The target is a phospholipid-binding protein from Psychrobacter.

Target sequence: MAKKVPEGQQCLNYNGKSPATPSMTVSNIPTGAESLVFVYNDVSNKRMQHGGHGIVEFALPEGATSAEVPRVFGHTYEVPVGIEMVAEYRNRKGEAGGAYKPPCSGGKNHLYTVDVQAWQGDSVLAETTVEMGRY

Starting binder sequence: RDVDRLKITFGEDGRENTIEFERESPNTVRVPRAYFRRGDHTEEISLPPLTVPAGTTLEEIVDLLLPRFERALRYSQ

Predicted complex (target, then binder):
Amino acid sequence: MAKKVPEGQQCLNYNGKSPATPSMTVSNIPTGAESLVFVYNDVSNKRMQHGGHGIVEFALPEGATSAEVPRVFGHTYEVPVGIEMVAEYRNRKGEAGGAYKPPCSGGKNHLYTVDVQAWQGDSVLAETTVEMGRY
Amino acid sequence: RDVDRLKITFGEDGRENTIEFERESPNTVRVPRAYFRRGDHTEEISLPPLTVPAGTTLEEIVDLLLPRFERALRYSQ
């Protein structure tokens, strides 16, 4: 059974209620990782794959092998302490930008994912893809 | 809208990167479009607005934008 995006976590255009990224505890982070990068995707929409819903980077404390990553609210350029916006979400002409675009298919059952990458300098040490749900 | 939109293109033949940017206000540079070619495909990179001191020159803005573009490109691959 496919996981669904929780009600209210869809974009404001479809009556979202303070939508934000899922809360995440990331464990088993490779030793030496300096940051975690989160790449938000709609894999059912080719133009929103590969970070179309935003890319943020979370700085890791030295030696960390786990982290509690804050939620990033949709539709705003404001990001929590410790998070840097790397790419804003892709938007159409005249659309307001921000760090994270919540699921916004209009209920067309698109699959939303996040790629979680651990980086040391220019090297990706580990990467996994987490299903956020369908909307 | 009357926009002083500037375009820089860099990279090698057939593998070029482009950043289109404009000074939205004395302290804000907006990047309405950035992209690169990968094979026969163009991939968009959406760079967030950049806050700069008033009086920041065009050359200084380019020097700030290039590494931001390269980082976003690296993470999106």

Every structure and outcome here is a computed prediction, and none comes from an experiment.

## Mutant 1: Leu47→Lys, Tyr75→Phe

The binder's loop residue Leu47 only grazes target Val86 and Glu88. Its helix residue Tyr75 rests against target Val37, Ile55, Glu57, Val86 and Trp119, and hydrogen-bonds to Glu57 and the Gln117 backbone.

Together, the changes are predicted to diminish binding sharply, leaving no reliable binding mode. Phenylalanine lacks tyrosine's hydrogen-bonding hydroxyl, though the new lysine could also be responsible.

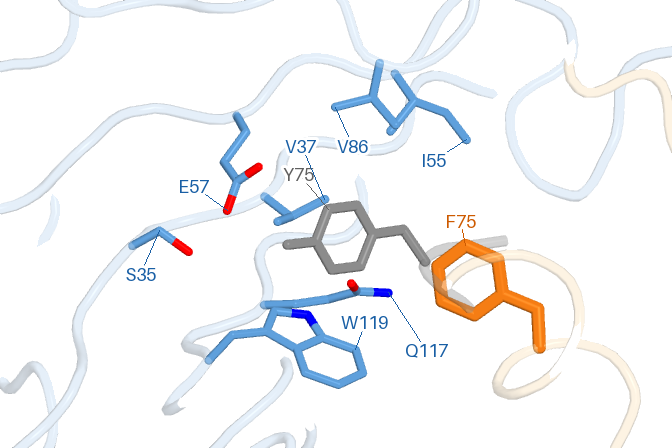
Tyr75→Phe laid onto the earlier pose near target Ile55, Glu57 and Trp119, with the old side chain gray, the new one orange and target residues blue. Here and below, any dashes link polar atoms that lie close in one sampled model; the discussion ignores those that don't recur across predictions.

## Mutant 2: Ser46→Arg, Pro48→Asn

In the binder's loop, Ser46 lies against target Glu88, sharing a backbone-to-backbone hydrogen bond, and Pro48 leans on target Met85.

The result is a large predicted loss, with no dependable placement. Without proline's rigidity the loop may lose its shape, or arginine may crowd it.

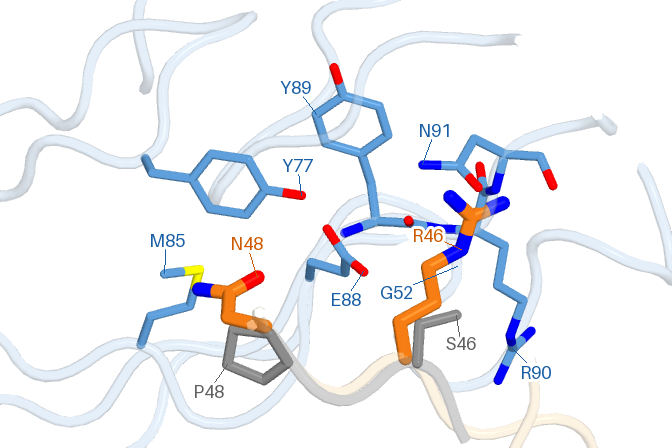
Pro48→Asn and Ser46→Arg laid onto the earlier pose near target Met85 and Glu88.

## Mutant 3: Leu6→Tyr, Ser76→Met

Binder Leu6, in the first strand, has no lasting target contact. Ser76, on the helix, brushes target His50 and Ile55.

This pair is predicted to boost binding and becomes the running best. Met76 settles against target Ile55, while Tyr6 stays out of the interface. Elsewhere, binder Glu43 gains a hydrogen bond to target His50, and binder Glu44 a salt bridge to target Arg47. The added nonpolar contact may help, but neither change is tested alone.

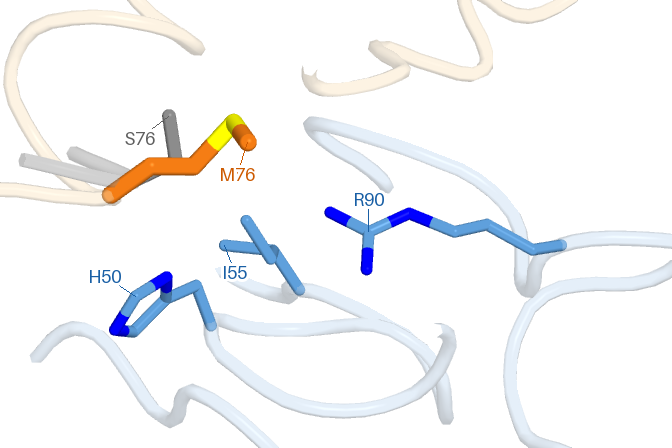
Ser76→Met beside target His50, Ile55 and Arg90.

## Mutant 4: Glu44→Val, Leu47→Met, Arg74→Leu

The binder's strand residue Glu44 pairs with target Arg47 and lies against target Arg90, hydrogen-bonding to it through the backbone. Binder Leu47 is peripheral, while binder Arg74 rests on target Trp119 and Asp122, forming a salt bridge with the latter.

The mutant scores far below the running best and cannot be placed reliably. Valine and leucine cannot form salt bridges, which may contribute.

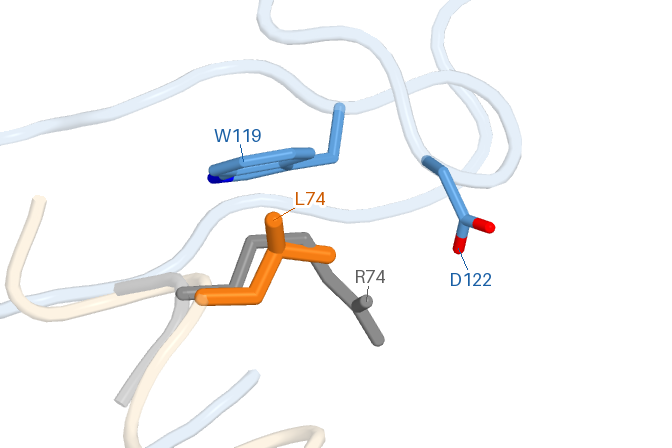
Arg74→Leu beside target Trp119 and Asp122.

## Mutant 5: Glu43→Gln, Ser46→Tyr, Pro48→Tyr

Binder Glu43 touches and hydrogen-bonds to target His50 and forms a salt bridge with target Arg90. In the binder's loop, Ser46 meets target Glu88, and Pro48 meets Met85 and Val86.

The trio is predicted to be very damaging, and the pose is uncertain. Bulky tyrosines may not fit a loop that runs so close to the target.

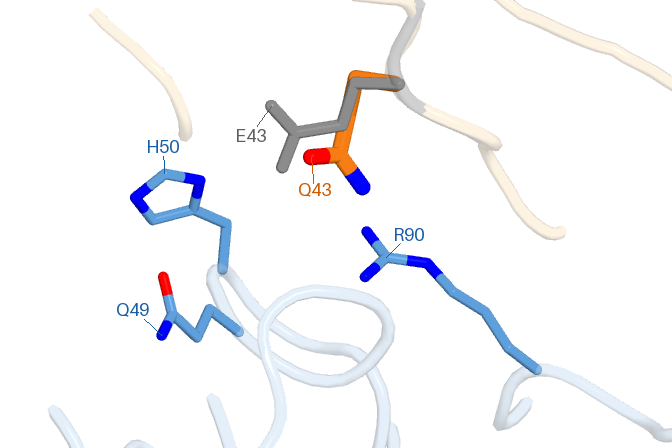
Glu43→Gln laid onto the earlier pose near target His50 and Arg90.

## Mutant 6: Leu47→Asn, Tyr75→Asn, Met76→Trp

Binder Leu47 contributes little contact, Tyr75 occupies the target's largely nonpolar patch around Val37 and Trp119, and Met76 lies on target Ile55.

This version is predicted to bind far more weakly, with no convincing arrangement. Asparagine is probably too small and polar to replace the tyrosine ring, although the other changes cloud that reading.

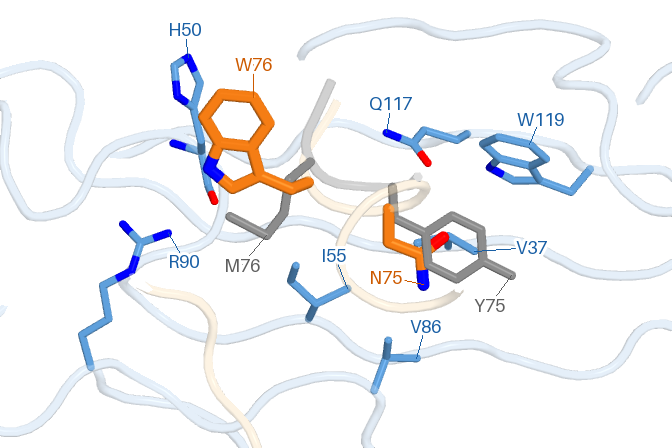
Tyr75→Asn and Met76→Trp laid onto the earlier pose near target His50, Ile55 and Trp119.

## Mutant 7: Phe21→Tyr, Val62→Phe, Tyr75→Arg

Neither binder Phe21, in a strand, nor Val62, in the helix, keeps contact with the target. Binder Tyr75 covers the nonpolar patch and bonds to target Glu57.

A steep predicted loss follows, and the binder finds no clear position. Arginine might pair with Glu57, but it would put charge among nonpolar side chains. The other changes could disturb the binder's own fold.

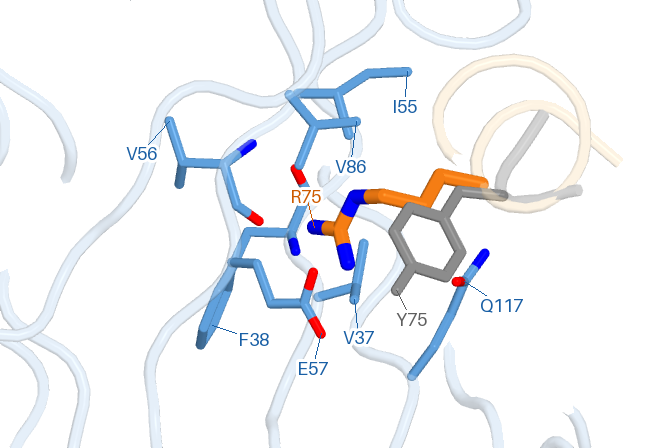
Tyr75→Arg laid onto the earlier pose near target Val37, Ile55 and Glu57.

## Mutant 8: Glu43→Ile, Glu44→Asp, Arg71→Asn

Binder Glu43 engages target His50 and Arg90, and Glu44 engages target Arg47 and Arg90. On the binder's helix, Arg71 forms salt bridges with target Glu57 and Glu84 and lies against Val86.

These changes are predicted to diminish binding greatly, leaving the complex unresolved. Each removes or shortens a charged side chain, so the strand and helix may lose their hold together.

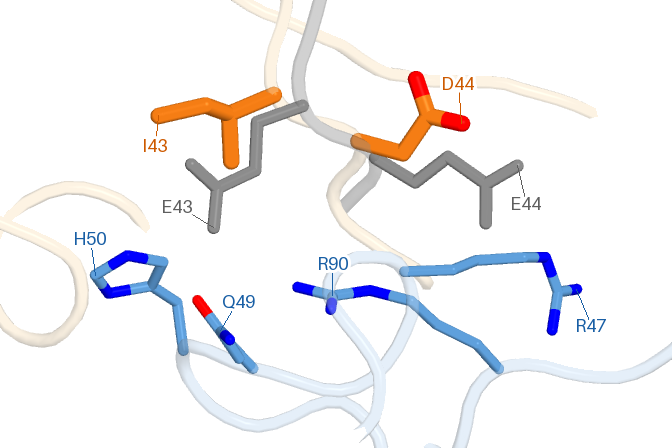
Glu44→Asp and Glu43→Ile near target Arg47, His50 and Arg90.

## Mutant 9: Glu44→His, Tyr75→Arg

Binder Glu44 supplies the salt bridge to target Arg47, and binder Tyr75 sits among target Val37, Ile55 and Trp119.

The pair scores far below the running best, without a trustworthy pose. Arginine at 75 now appears with different partners and the same result, suggesting that it suits the patch poorly.

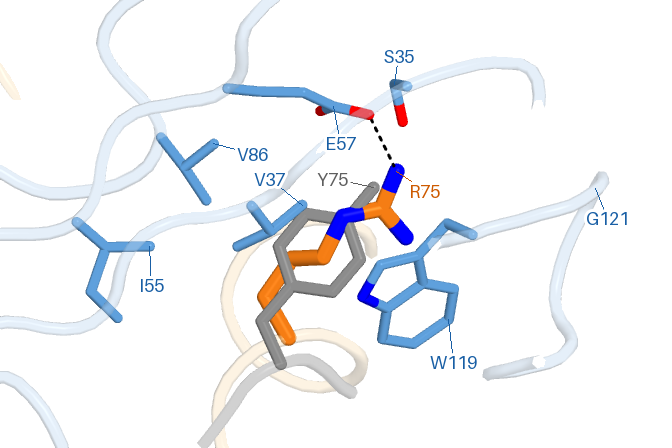
Tyr75→Arg among target Val37, Ile55, Glu57 and Trp119.

## Mutant 10: Glu43→Asp, Arg71→Tyr

Binder Glu43 reaches target His50 and Arg90, while binder Arg71 reaches target Glu57, Glu84 and Val86.

Here the predicted loss is severe, and no binding mode stands out. Tyrosine brings a rigid, uncharged ring to an acidic spot, and aspartate shortens the reach at 43. Either could matter.

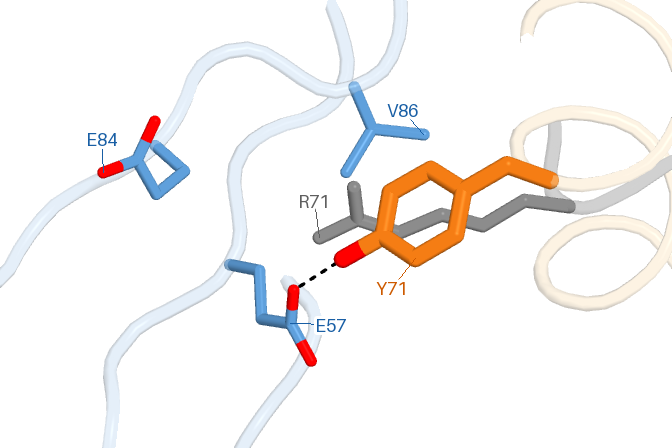
Arg71→Tyr beside target Glu57, Glu84 and Val86.

## Mutant 11: Ala72→Gln, Arg74→Glu

On the binder's helix, Ala72 just reaches target Val86, and Arg74 contacts target Trp119 and Asp122.

The combination is predicted to be highly damaging, with the binder's position left in doubt. Glutamate would likely repel Asp122, and polar glutamine may be a poor neighbor for Val86.

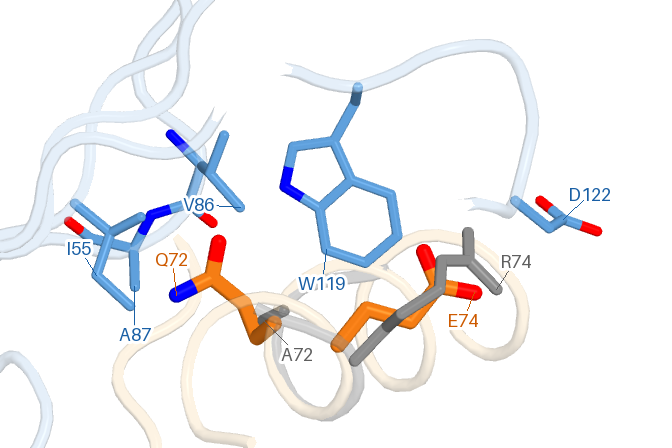
Arg74→Glu and Ala72→Gln laid onto the earlier pose near target Val86, Trp119 and Asp122.

## Mutant 12: Thr42→Ser, Glu43→Arg, Met76→Ser

Binder Thr42 has no persistent target contact, Glu43 engages target His50 and Arg90, and Met76 rests on target Ile55.

The mutant scores above the running best and replaces it. Arg43 keeps the contact and hydrogen bond with target His50 but loses the salt bridge to Arg90. Ser42 remains clear of the target, and the restored Ser76 skims His50 and Ile55. The contacts do not explain the gain, but neither Glu43 nor Met76 appears essential.

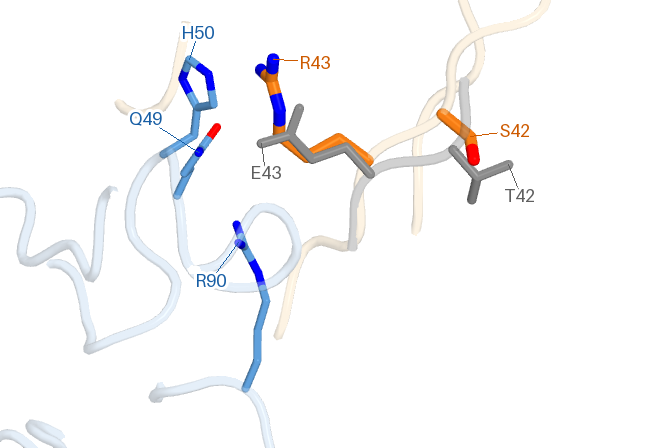
Glu43→Arg and Thr42→Ser near target Gln49, His50 and Arg90.

## Mutant 13: Tyr75→Leu

Binder Tyr75 is now changed alone, giving up the residue that spans the nonpolar patch and hydrogen-bonds to target Glu57 and Gln117.

Leucine is predicted to diminish binding substantially. It still touches target Val37, Ile55 and Trp119, but loses Val86 and the bonds to Glu57 and Gln117. Binder Arg71 gains contact with target Trp119, and Arg74 bonds to the target's Asp122 backbone, while binder Arg43 lets go of His50 and Glu44 loses its salt bridge. The site seems to need tyrosine's reach and polar tip as well as nonpolar bulk.

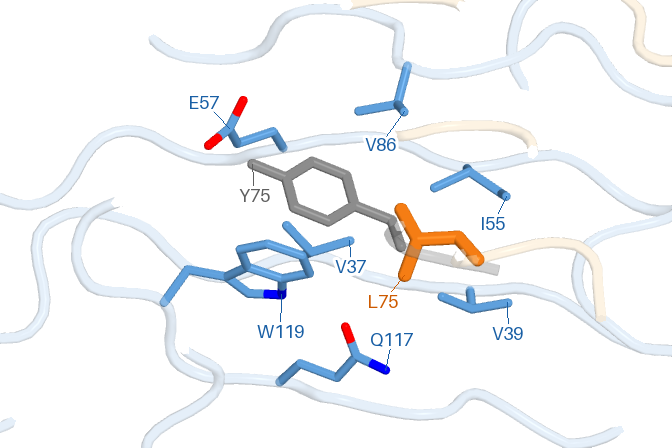
Tyr75→Leu among target Val37, Ile55, Glu57 and Trp119.

## Mutant 14: Ala72→Ile

The binder's small Ala72 makes only glancing contact with target Ile55, Val86 and Ala87.

Isoleucine is predicted to be advantageous and joins the running best. It nestles against target Val86 and Ala87, and binder Pro48 gains contact with the same residues. The larger nonpolar side chain probably fills space that alanine leaves open.

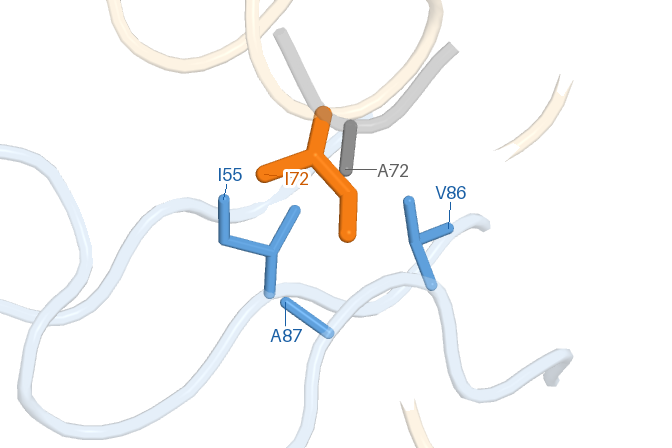
Ala72→Ile beside target Ile55, Val86 and Ala87.

## Mutant 15: Arg43→Leu, Pro48→Leu, Arg71→Ile

Binder Arg43 bonds to target His50, Pro48 lies along target Met85, Val86 and Ala87, and Arg71 pairs with target Glu57 and Glu84.

This mutant is predicted to bind much more weakly and has no settled pose. Nonpolar replacements cannot keep the arginines' polar bonds, and leucine may also loosen the loop.

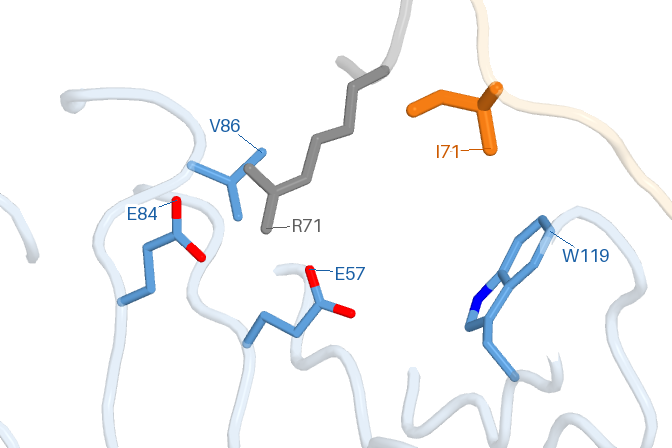
Arg71→Ile laid onto the earlier pose near target Glu57, Glu84 and Val86.

## Mutant 16: Arg43→Gly, Pro48→Tyr

Binder Arg43 rests against target His50, and binder Pro48 against the stretch from target Met85 to Ala87.

The outcome is a major predicted loss, with no credible placement. Glycine offers His50 no side chain and may destabilize the strand, while tyrosine may be too bulky for proline's place.

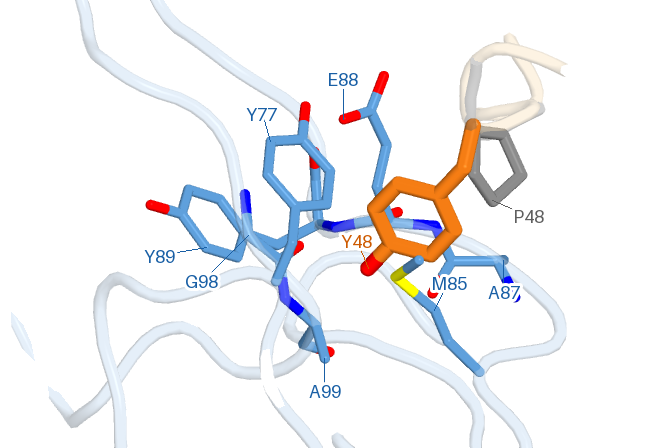
Pro48→Tyr laid onto the earlier pose near target Tyr77, Met85 and Ala87.

## Mutant 17: Leu47→Arg, Pro48→Lys, Tyr75→Ser

Binder Leu47 grazes target Glu88, Pro48 covers target Met85 to Ala87, and Tyr75 fills the patch beside target Glu57.

The design scores far below the running best, and its binding mode is unclear. Serine has a hydroxyl but lacks the ring and reach of tyrosine, and lysine puts charge against a nonpolar stretch.

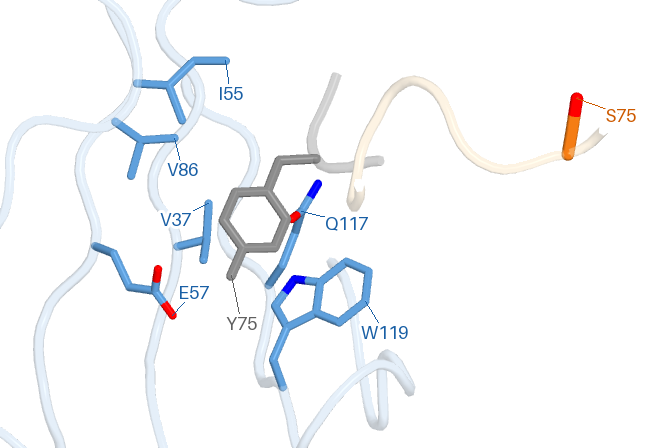
Tyr75→Ser laid onto the earlier pose near target Ile55, Glu57 and Trp119.

## Mutant 18: Glu44→Lys, Arg71→Gln

Binder Glu44 pairs with target Arg47 and contacts Arg90. Binder Arg71 pairs with target Glu57 and Glu84 and touches Val86.

The changes are predicted to diminish binding, though the binder stays docked. Lys44 retains the backbone bond to Arg90 and Gln71 the contact with Val86, but their salt bridges disappear. Binder Arg43 also loses its bond to His50, and Pro48 its contact with Ala87. Binder Arg68 picks up target Glu84, perhaps softening the loss. The original charge pairs seem helpful, though a pose survives without them.

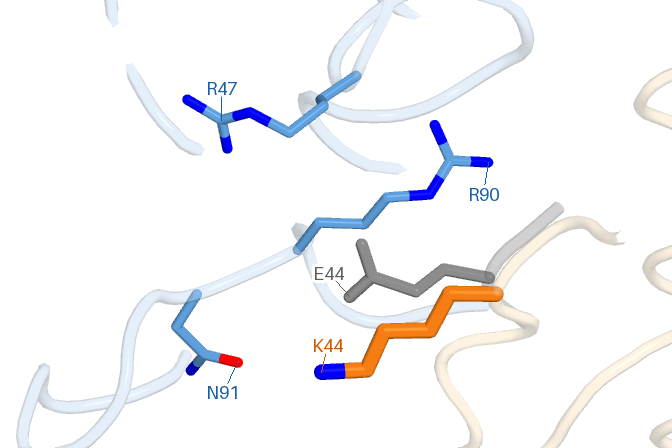
Glu44→Lys near target Arg47, Arg90 and Asn91.

## What this target wants

The best design overall is mutant 14, which carries Leu6→Tyr, Thr42→Ser, Glu43→Arg and Ala72→Ile. It scores far above the starting binder, with a confidently predicted interface.

Final binder sequence: RDVDRYKITFGEDGRENTIEFERESPNTVRVPRAYFRRGDHSREISLPPLTVPAGTTLEEIVDLLLPRFERILRYSQ

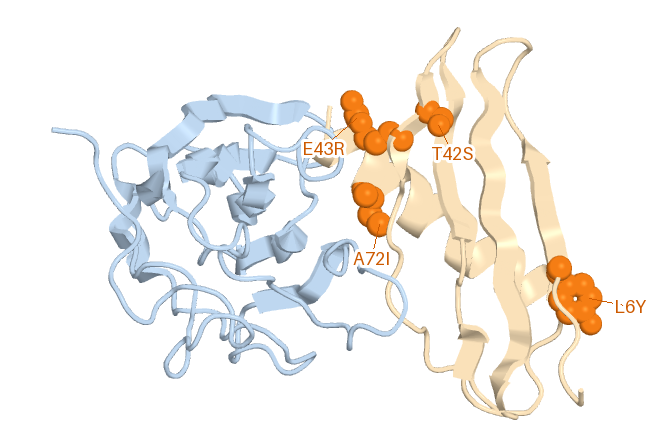
The final complex, with the target pale blue, the binder pale orange and side chains that differ from the start shown as orange spheres.

On the binder's helix, the predictions favor tyrosine at 75, covering the target's nonpolar patch while bonding to Glu57 and Gln117, and isoleucine at 72, against target Val86 and Ala87. These positions have the clearest evidence, since each is changed alone. Arginines at 71 and 74 complement the target's Glu57, Glu84 and Asp122, while a small serine suffices at 76, beside target His50.

Along the binder's strand and loop, the favored designs have a long polar side chain at 43 for target His50 and glutamate at 44 for target Arg47. They keep compact Ser46 against target Glu88, Pro48 on Met85 to Ala87, and Pro49 on Tyr77.

The predictions argue against replacing Tyr75, removing or reversing the charges at 44, 71 and 74, and putting bulky or charged residues into the loop. Apart from Tyr75, these cautions rest on combined changes, so the cost of each remains uncertain.